Designing a nanobody against YfaZ

Target, YfaZ from Pseudomonadota: MLRKILAISLMSVATLSSADTLDIGLSNTTAQFKYGVASGLAGKSEMYAELMYNDKNSIIGGVGLLVANDEMNVPGLTIGVGGKAVVAIIKETPARNKASAIALGAQVRYELPSERRLAFAGELYLAPKIITYGDADRYQQYGARAEFSISPQVQVYGGYRKTWFVLKNTSTEAVLINGPHLGVQLSF

Starting nanobody: DVQLVESGGGLVQPGGSLRLSCAASGFTFDEYRMGWFRQAPGKEREFIGAITWDGRSLFYAISEKGRFTISRDNSKNTLYLQMNSLRPEDTAVYYCAKLFRGIQGNPDQPDYWGQGTLVTVSS

The site is a stretch of target strands bordered by charged loops. The binder's CDR3 lies across the strands, with Ile103 against target Leu66, Ala68 and Thr78, while CDR1 and CDR2 reach loops carrying target Pro75, Arg116 and Pro152.

All structures and binding effects here are computed, not measured, and may be mistaken. Numbering runs sequentially along each chain, without an antibody scheme. Every mutation is in the binder, and each mutant is made from, and compared with, the best design so far.

Problem: Are Ser57 to Trp and Asp108 to Lys likely to hurt the interaction?

Solution: No, they are predicted to help, and both are kept. Ser57 has no lasting contact, whereas the large Trp ring reaches target Arg117 and Ile150 to Pro152. Asp108 only grazes the target, while Lys rests against its Ala19 and Phe188. Added contact surface may explain the gain, though the pose also shifts.

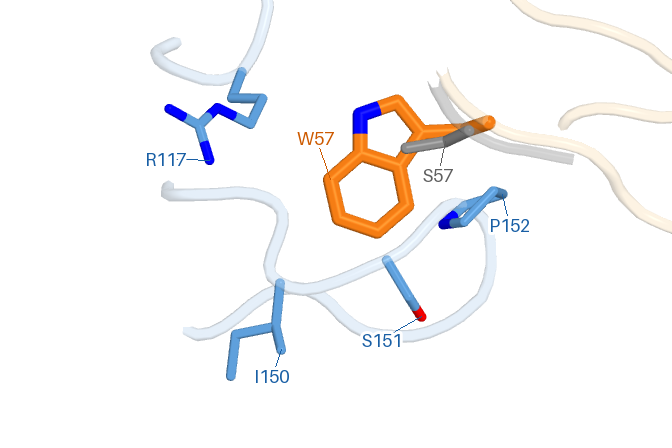
Ser57 to Trp, with the old side chain gray, the new one orange, and target Arg117, Ile150, Ser151 and Pro152 blue. The close-ups each come from a single predicted structure, whose polar contacts are dashed; the description keeps to bonds found in a majority of the models.

Problem: True or false: Leu58 to Gln with Gly102 to Leu strengthens binding.

Solution: False; predicted binding gets weaker, and the pair is dropped. Position 58 loses a faint touch on target Pro152. Leu102 meets target Ala38 and Glu46, but binder Phe100 loses target Ala68 and Asp70, suggesting that the extra bulk displaces nearby parts of CDR3.

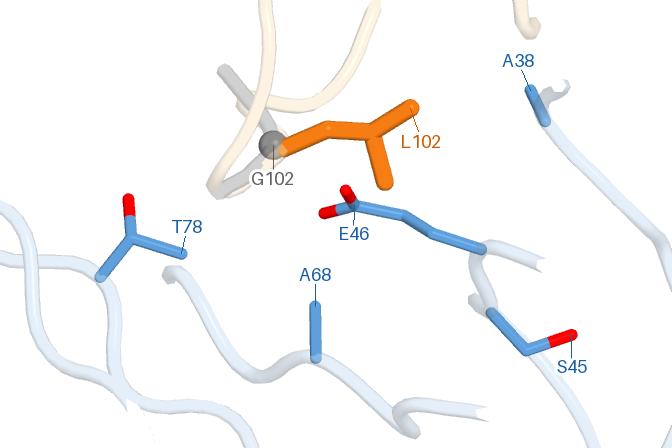
Gly102 to Leu beside target Ala38, Glu46, Ala68 and Thr78.

Problem: Predict the consequence of Ile103 to Thr and Pro107 to Leu for target engagement.

Solution: Weaker engagement is expected, so neither is kept. The smaller, polar Thr hydrogen bonds to target Gln107 but gives up target Ile79, Gly80 and Val108, along with a backbone hydrogen bond to Glu46. This patch seems to prefer a larger aliphatic group. Leu107 settles against target Pro152 but removes proline's backbone restraint.

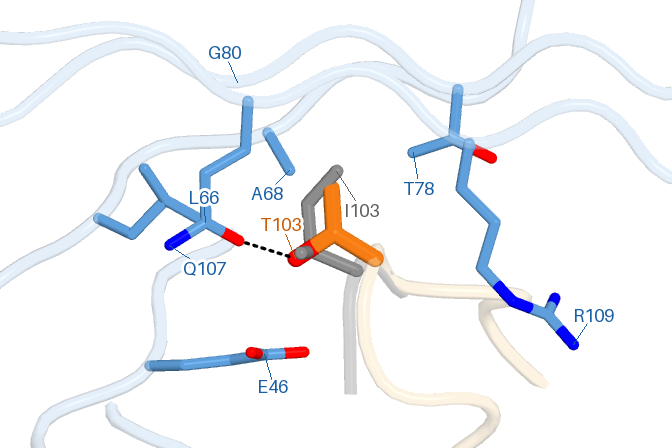
Ile103 to Thr among target Glu46, Leu66, Thr78 and Gln107.

Problem: State whether Gly102 to Lys with Asn106 to Gln is favourable or unfavourable for binding.

Solution: Strongly unfavourable in prediction, and discarded. The mutant cannot be placed reliably, so only the old contacts offer clues. Gly102 lies near target Glu46, Thr78 and Arg109, perhaps with little room for Lys. Asn106 hydrogen bonds to the target backbone at Asp20 and Phe188, which the longer Gln may overshoot.

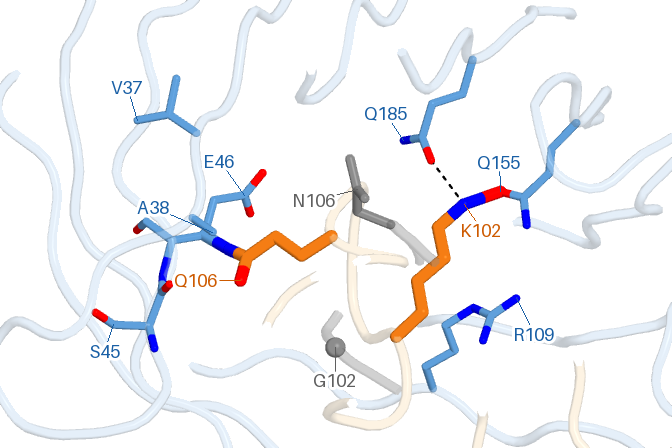
Asn106 to Gln and Gly102 to Lys, with target Ala38, Glu46, Arg109 and Gln185.

Problem: Are Asn106 to His and Asp111 to Gln likely to hurt the interaction?

Solution: Yes, they are expected to hurt it, and are set aside. His106 touches target Asp20 without Asn's hydrogen bonds to the backbone. Gln111 trades a salt bridge with target Lys44 for hydrogen bonds to target Asp70 and Glu71, which apparently do not cover the combined losses.

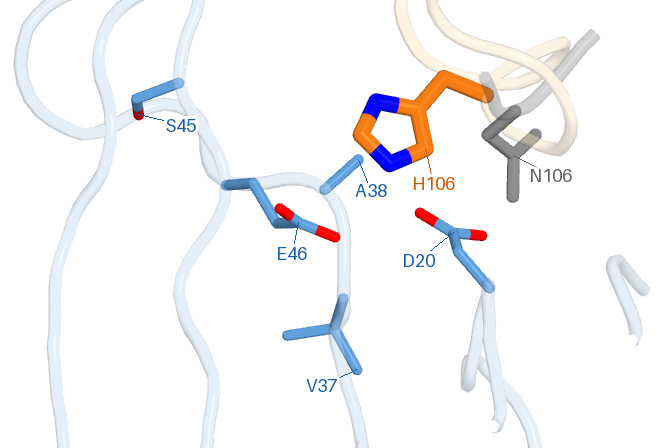
Asn106 to His near target Asp20, Ala38 and Glu46, with the old binder laid onto the new pose.

Problem: True or false: Phe100 to His with Gln109 to Ser strengthens binding.

Solution: False; modelled binding is far weaker, and neither stays. No dependable pose emerges. Phe100 normally covers target Lys44 and Ala68 to Asp70, and Gln109 reaches target Ala38. A more polar ring and a shorter side chain may fail to hold these contacts.

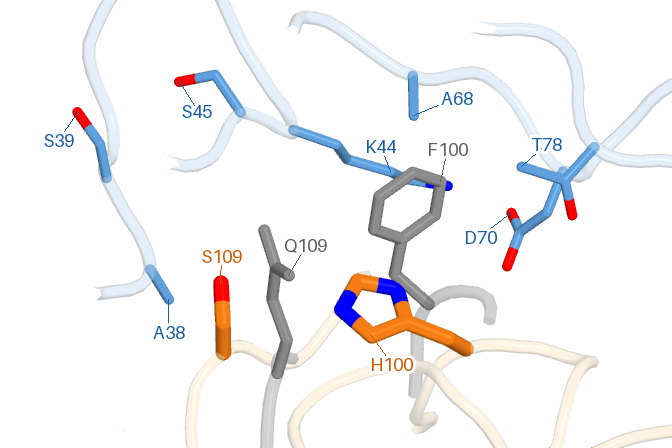
Phe100 to His and Gln109 to Ser, with target Ala38, Lys44, Ala68 and Asp70.

Problem: Predict the consequence of Ile103 to Leu and Gln104 to Phe for target engagement.

Solution: Stronger engagement is predicted, and both carry forward. Leu103 fills much the same patch as Ile and retains the backbone hydrogen bond to target Glu46. Phe104 loses its own backbone bond to Glu46, keeps the one to target Gln185, and adds target Lys34, Met47, Tyr48 and Leu66. The ring's wider coverage of the strands plausibly helps, though its share cannot be separated from Leu's.

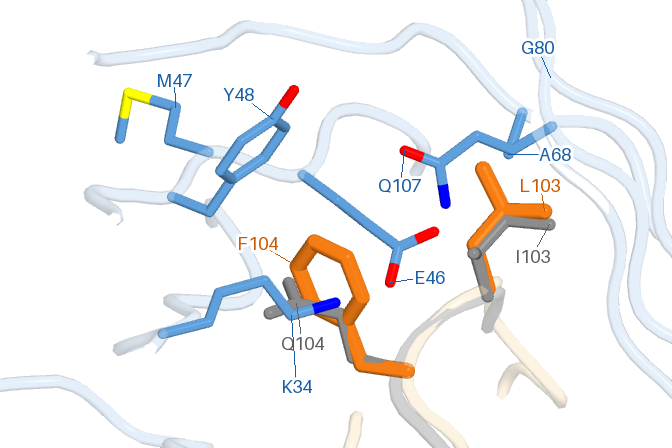
Gln104 to Phe and Ile103 to Leu, with target Lys34, Glu46, Tyr48 and Gln107.

Problem: State whether Leu103 to Phe with Phe104 to Gln is favourable or unfavourable for binding.

Solution: Very unfavourable, as computed, so Leu103 and Phe104 remain. Phe103 occupies the same patch but loses target Val108 and the backbone bond to target Glu46. Gln104 lets go of target Lys34, Gly36 and Glu46 to Tyr48. A ring at 103 appears to be no substitute for one at 104.

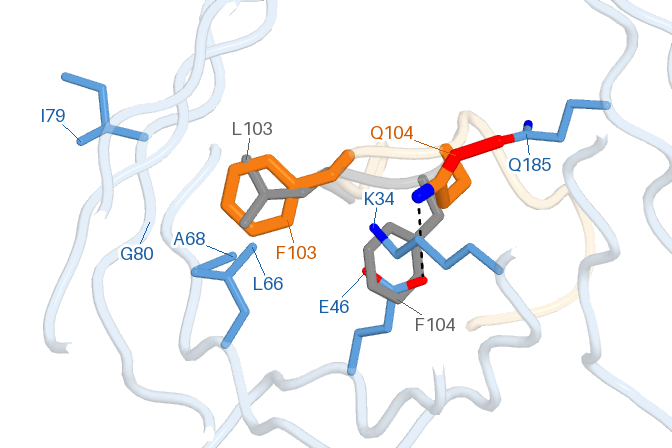
Leu103 to Phe and Phe104 to Gln, with target Lys34, Glu46, Leu66 and Gln185.

Problem: Could you say whether Phe59 to Leu and Asp111 to Asn are likely to hurt the interaction?

Solution: Yes, the modelled interaction weakens, and both are dropped. Leu59 keeps Phe's partners, target Pro152 and Gln153. Neutral Asn111 loses the salt bridge to target Lys44, which may be worth more than relief from the negative charges of target Asp70 and Glu71.

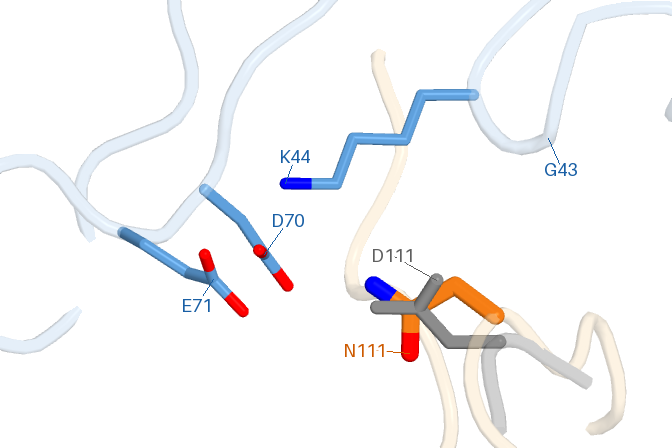
Asp111 to Asn beside target Gly43, Lys44, Asp70 and Glu71.

Problem: True or false: Asn106 to Asp with Tyr112 to Gly strengthens binding.

Solution: False; binding is predicted to fall sharply, and the mutant is rejected. Its placement is uncertain. Asp lacks the amide donor that Asn106 offers the backbone of target Asp20, and may be repelled by that residue's charge. Tyr112 only brushes target Glu71, but Gly could loosen the base of CDR3.

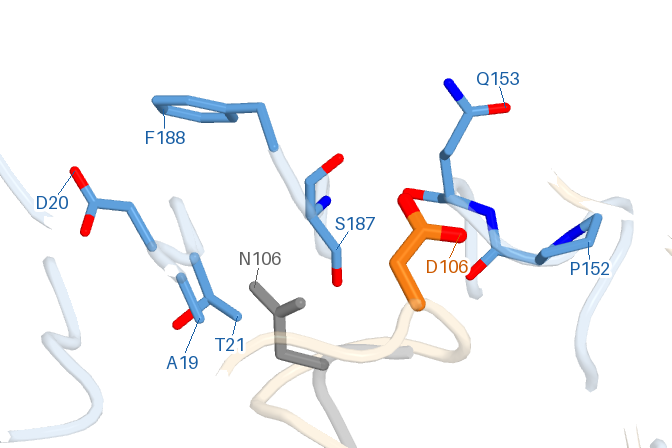
Asn106 to Asp, laid onto the earlier design's pose, near target Ala19, Asp20, Thr21 and Phe188.

Problem: Predict the consequence of Arg101 to Gly and Gly105 to Gln for target engagement.

Solution: Much weaker engagement is expected, and neither is adopted. There is no trustworthy pose to inspect. Gly removes the Arg side chain that bonds to the target backbone at Asp70 and Leu77 and leans on target Glu111. Gln105 may crowd target Arg109, Gln155 and Ser187, which Gly only skims.

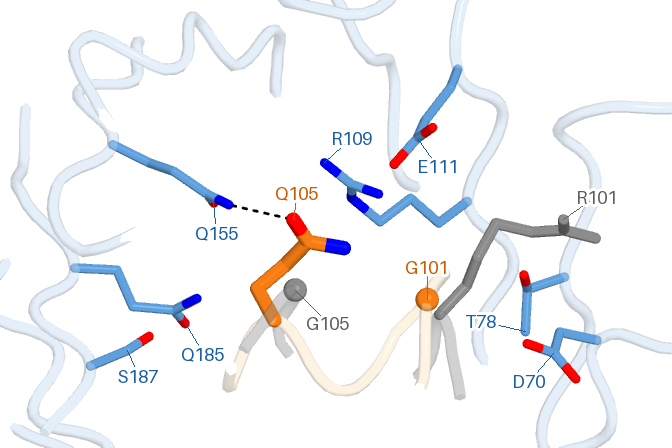
Arg101 to Gly and Gly105 to Gln, with target Asp70, Arg109, Glu111 and Ser187.

Problem: State whether Trp57 to Glu with Gln109 to Arg is favourable or unfavourable for binding.

Solution: Favourable in prediction, and this becomes the best design so far. Glu57 exchanges Trp's contacts with target Ser149 to Ser151 for salt bridges to target Arg116 and Arg117. Arg109 still touches target Ala38, and adds a salt bridge to target Glu46 and a hydrogen bond to the backbone of Ser45. Matching charges probably helps at one or both positions.

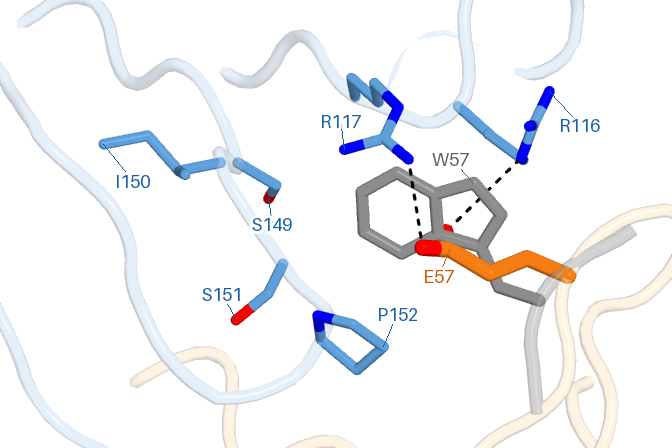
Trp57 to Glu beside target Arg116, Arg117 and Ser149 to Pro152.

Problem: Are Glu31 to Asp and Glu57 to Trp likely to hurt the interaction?

Solution: Yes, the predicted harm is large, and neither is kept. Trp57 regains its earlier contacts but forfeits both salt bridges, and binder Trp53 loses its hydrogen bond to the backbone of target Pro113. Asp31 stays on target Pro75 and gains a salt bridge to target Arg116, apparently too little to compensate.

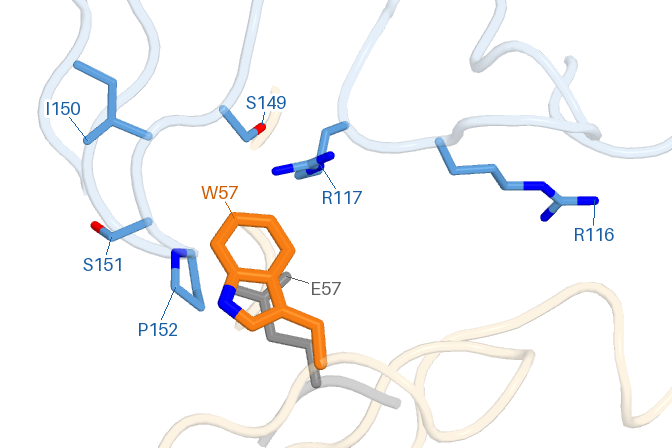
Glu57 to Trp beside target Arg116, Arg117 and Ser149 to Pro152.

Problem: True or false: Arg56 to Tyr with Glu57 to Tyr strengthens binding.

Solution: False; computed binding is much weaker, and both are discarded. Position 56 loses its glancing contact with target Arg116. Tyr57 lies against target Arg116 and Arg117 without pairing their charges, and binder Trp53 leaves target Pro113. Again, an acid seems to suit 57 better than a ring.

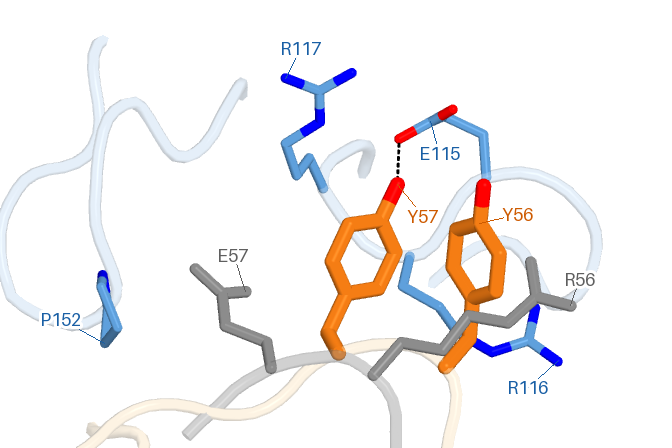
Glu57 to Tyr and Arg56 to Tyr, with target Glu115, Arg116, Arg117 and Pro152.

Problem: Predict the consequence of Glu31 to Ile and Tyr112 to Leu for target engagement.

Solution: Far weaker engagement is predicted, so the pair is dropped. Ile31 keeps target Pro75 and adds Asn73, while position 112 loses a faint touch on target Glu71. These changes hardly explain so large an effect. Hydrogen bonds lost from binder Tyr32 and Trp53 to the target backbone may contribute.

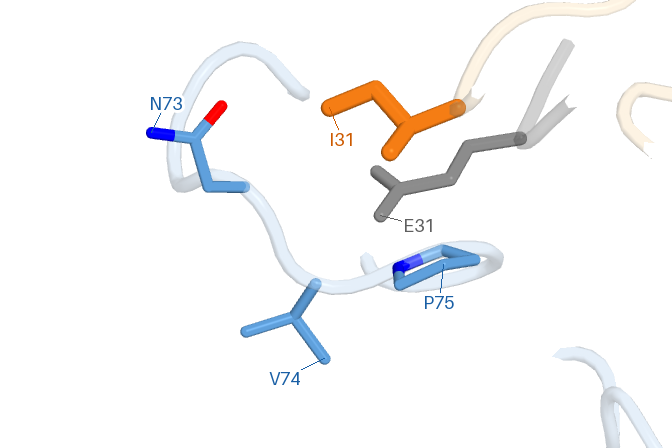
Glu31 to Ile beside target Asn73, Val74 and Pro75.

Problem: State whether Phe100 to Lys with Gly102 to Thr is favourable or unfavourable for binding.

Solution: Highly unfavourable, as modelled, and not retained. The binder finds no convincing position. Lys100 would replace a ring with a positive charge beside target Lys44, and branched Thr102 may not fit where Gly passes target Glu46 and Thr78.

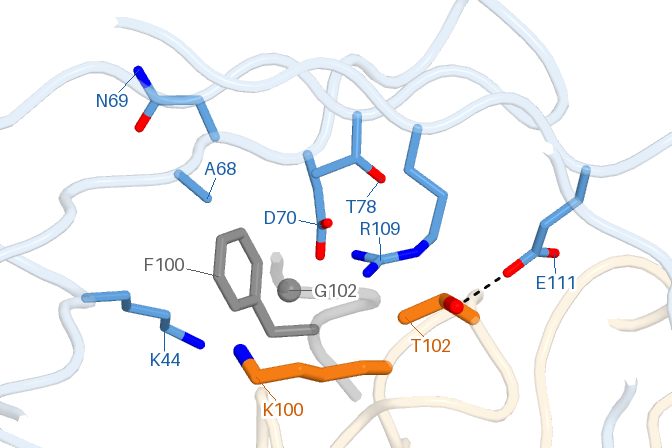
Phe100 to Lys and Gly102 to Thr, with target Lys44, Ala68, Asp70 and Thr78.

The best design overall carries Ser57 to Glu, Ile103 to Leu, Gln104 to Phe, Asp108 to Lys and Gln109 to Arg. It is predicted to bind far better than the start, with a confidently modelled interface.

Final nanobody: DVQLVESGGGLVQPGGSLRLSCAASGFTFDEYRMGWFRQAPGKEREFIGAITWDGRELFYAISEKGRFTISRDNSKNTLYLQMNSLRPEDTAVYYCAKLFRGLFGNPKRPDYWGQGTLVTVSS

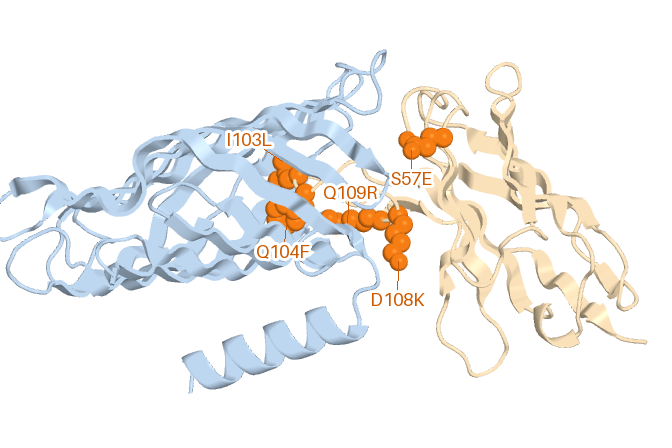
The final complex, with the target pale blue, the binder pale orange and side chains that differ from the start as orange spheres.

Because the mutations come in pairs, the preference at any one position is an inference. The predictions favour a CDR3 that lays nonpolar side chains on the target: aromatic Phe100 by target Ala68, aliphatic Leu103 by target Leu66 and Ile79, and aromatic Phe104 by target Tyr48. Binder Arg101 and Asn106 supply hydrogen bonds to the target backbone, and Lys108 reaches target Phe188. Around this core, they favour opposite charges: binder Glu57 for target Arg116 and Arg117, binder Arg109 for target Glu46, and binder Asp111 for target Lys44.

In the binder, the predictions argue against enlarging Gly102 or Gly105, putting polar residues at 100 or 103, moving the ring from 104 to 103, replacing Arg101 or Asn106, and neutralising 57 or 111. Mutants that alter Glu31 or Tyr112 also fare poorly, so sparse contact does not show that a position is free to change.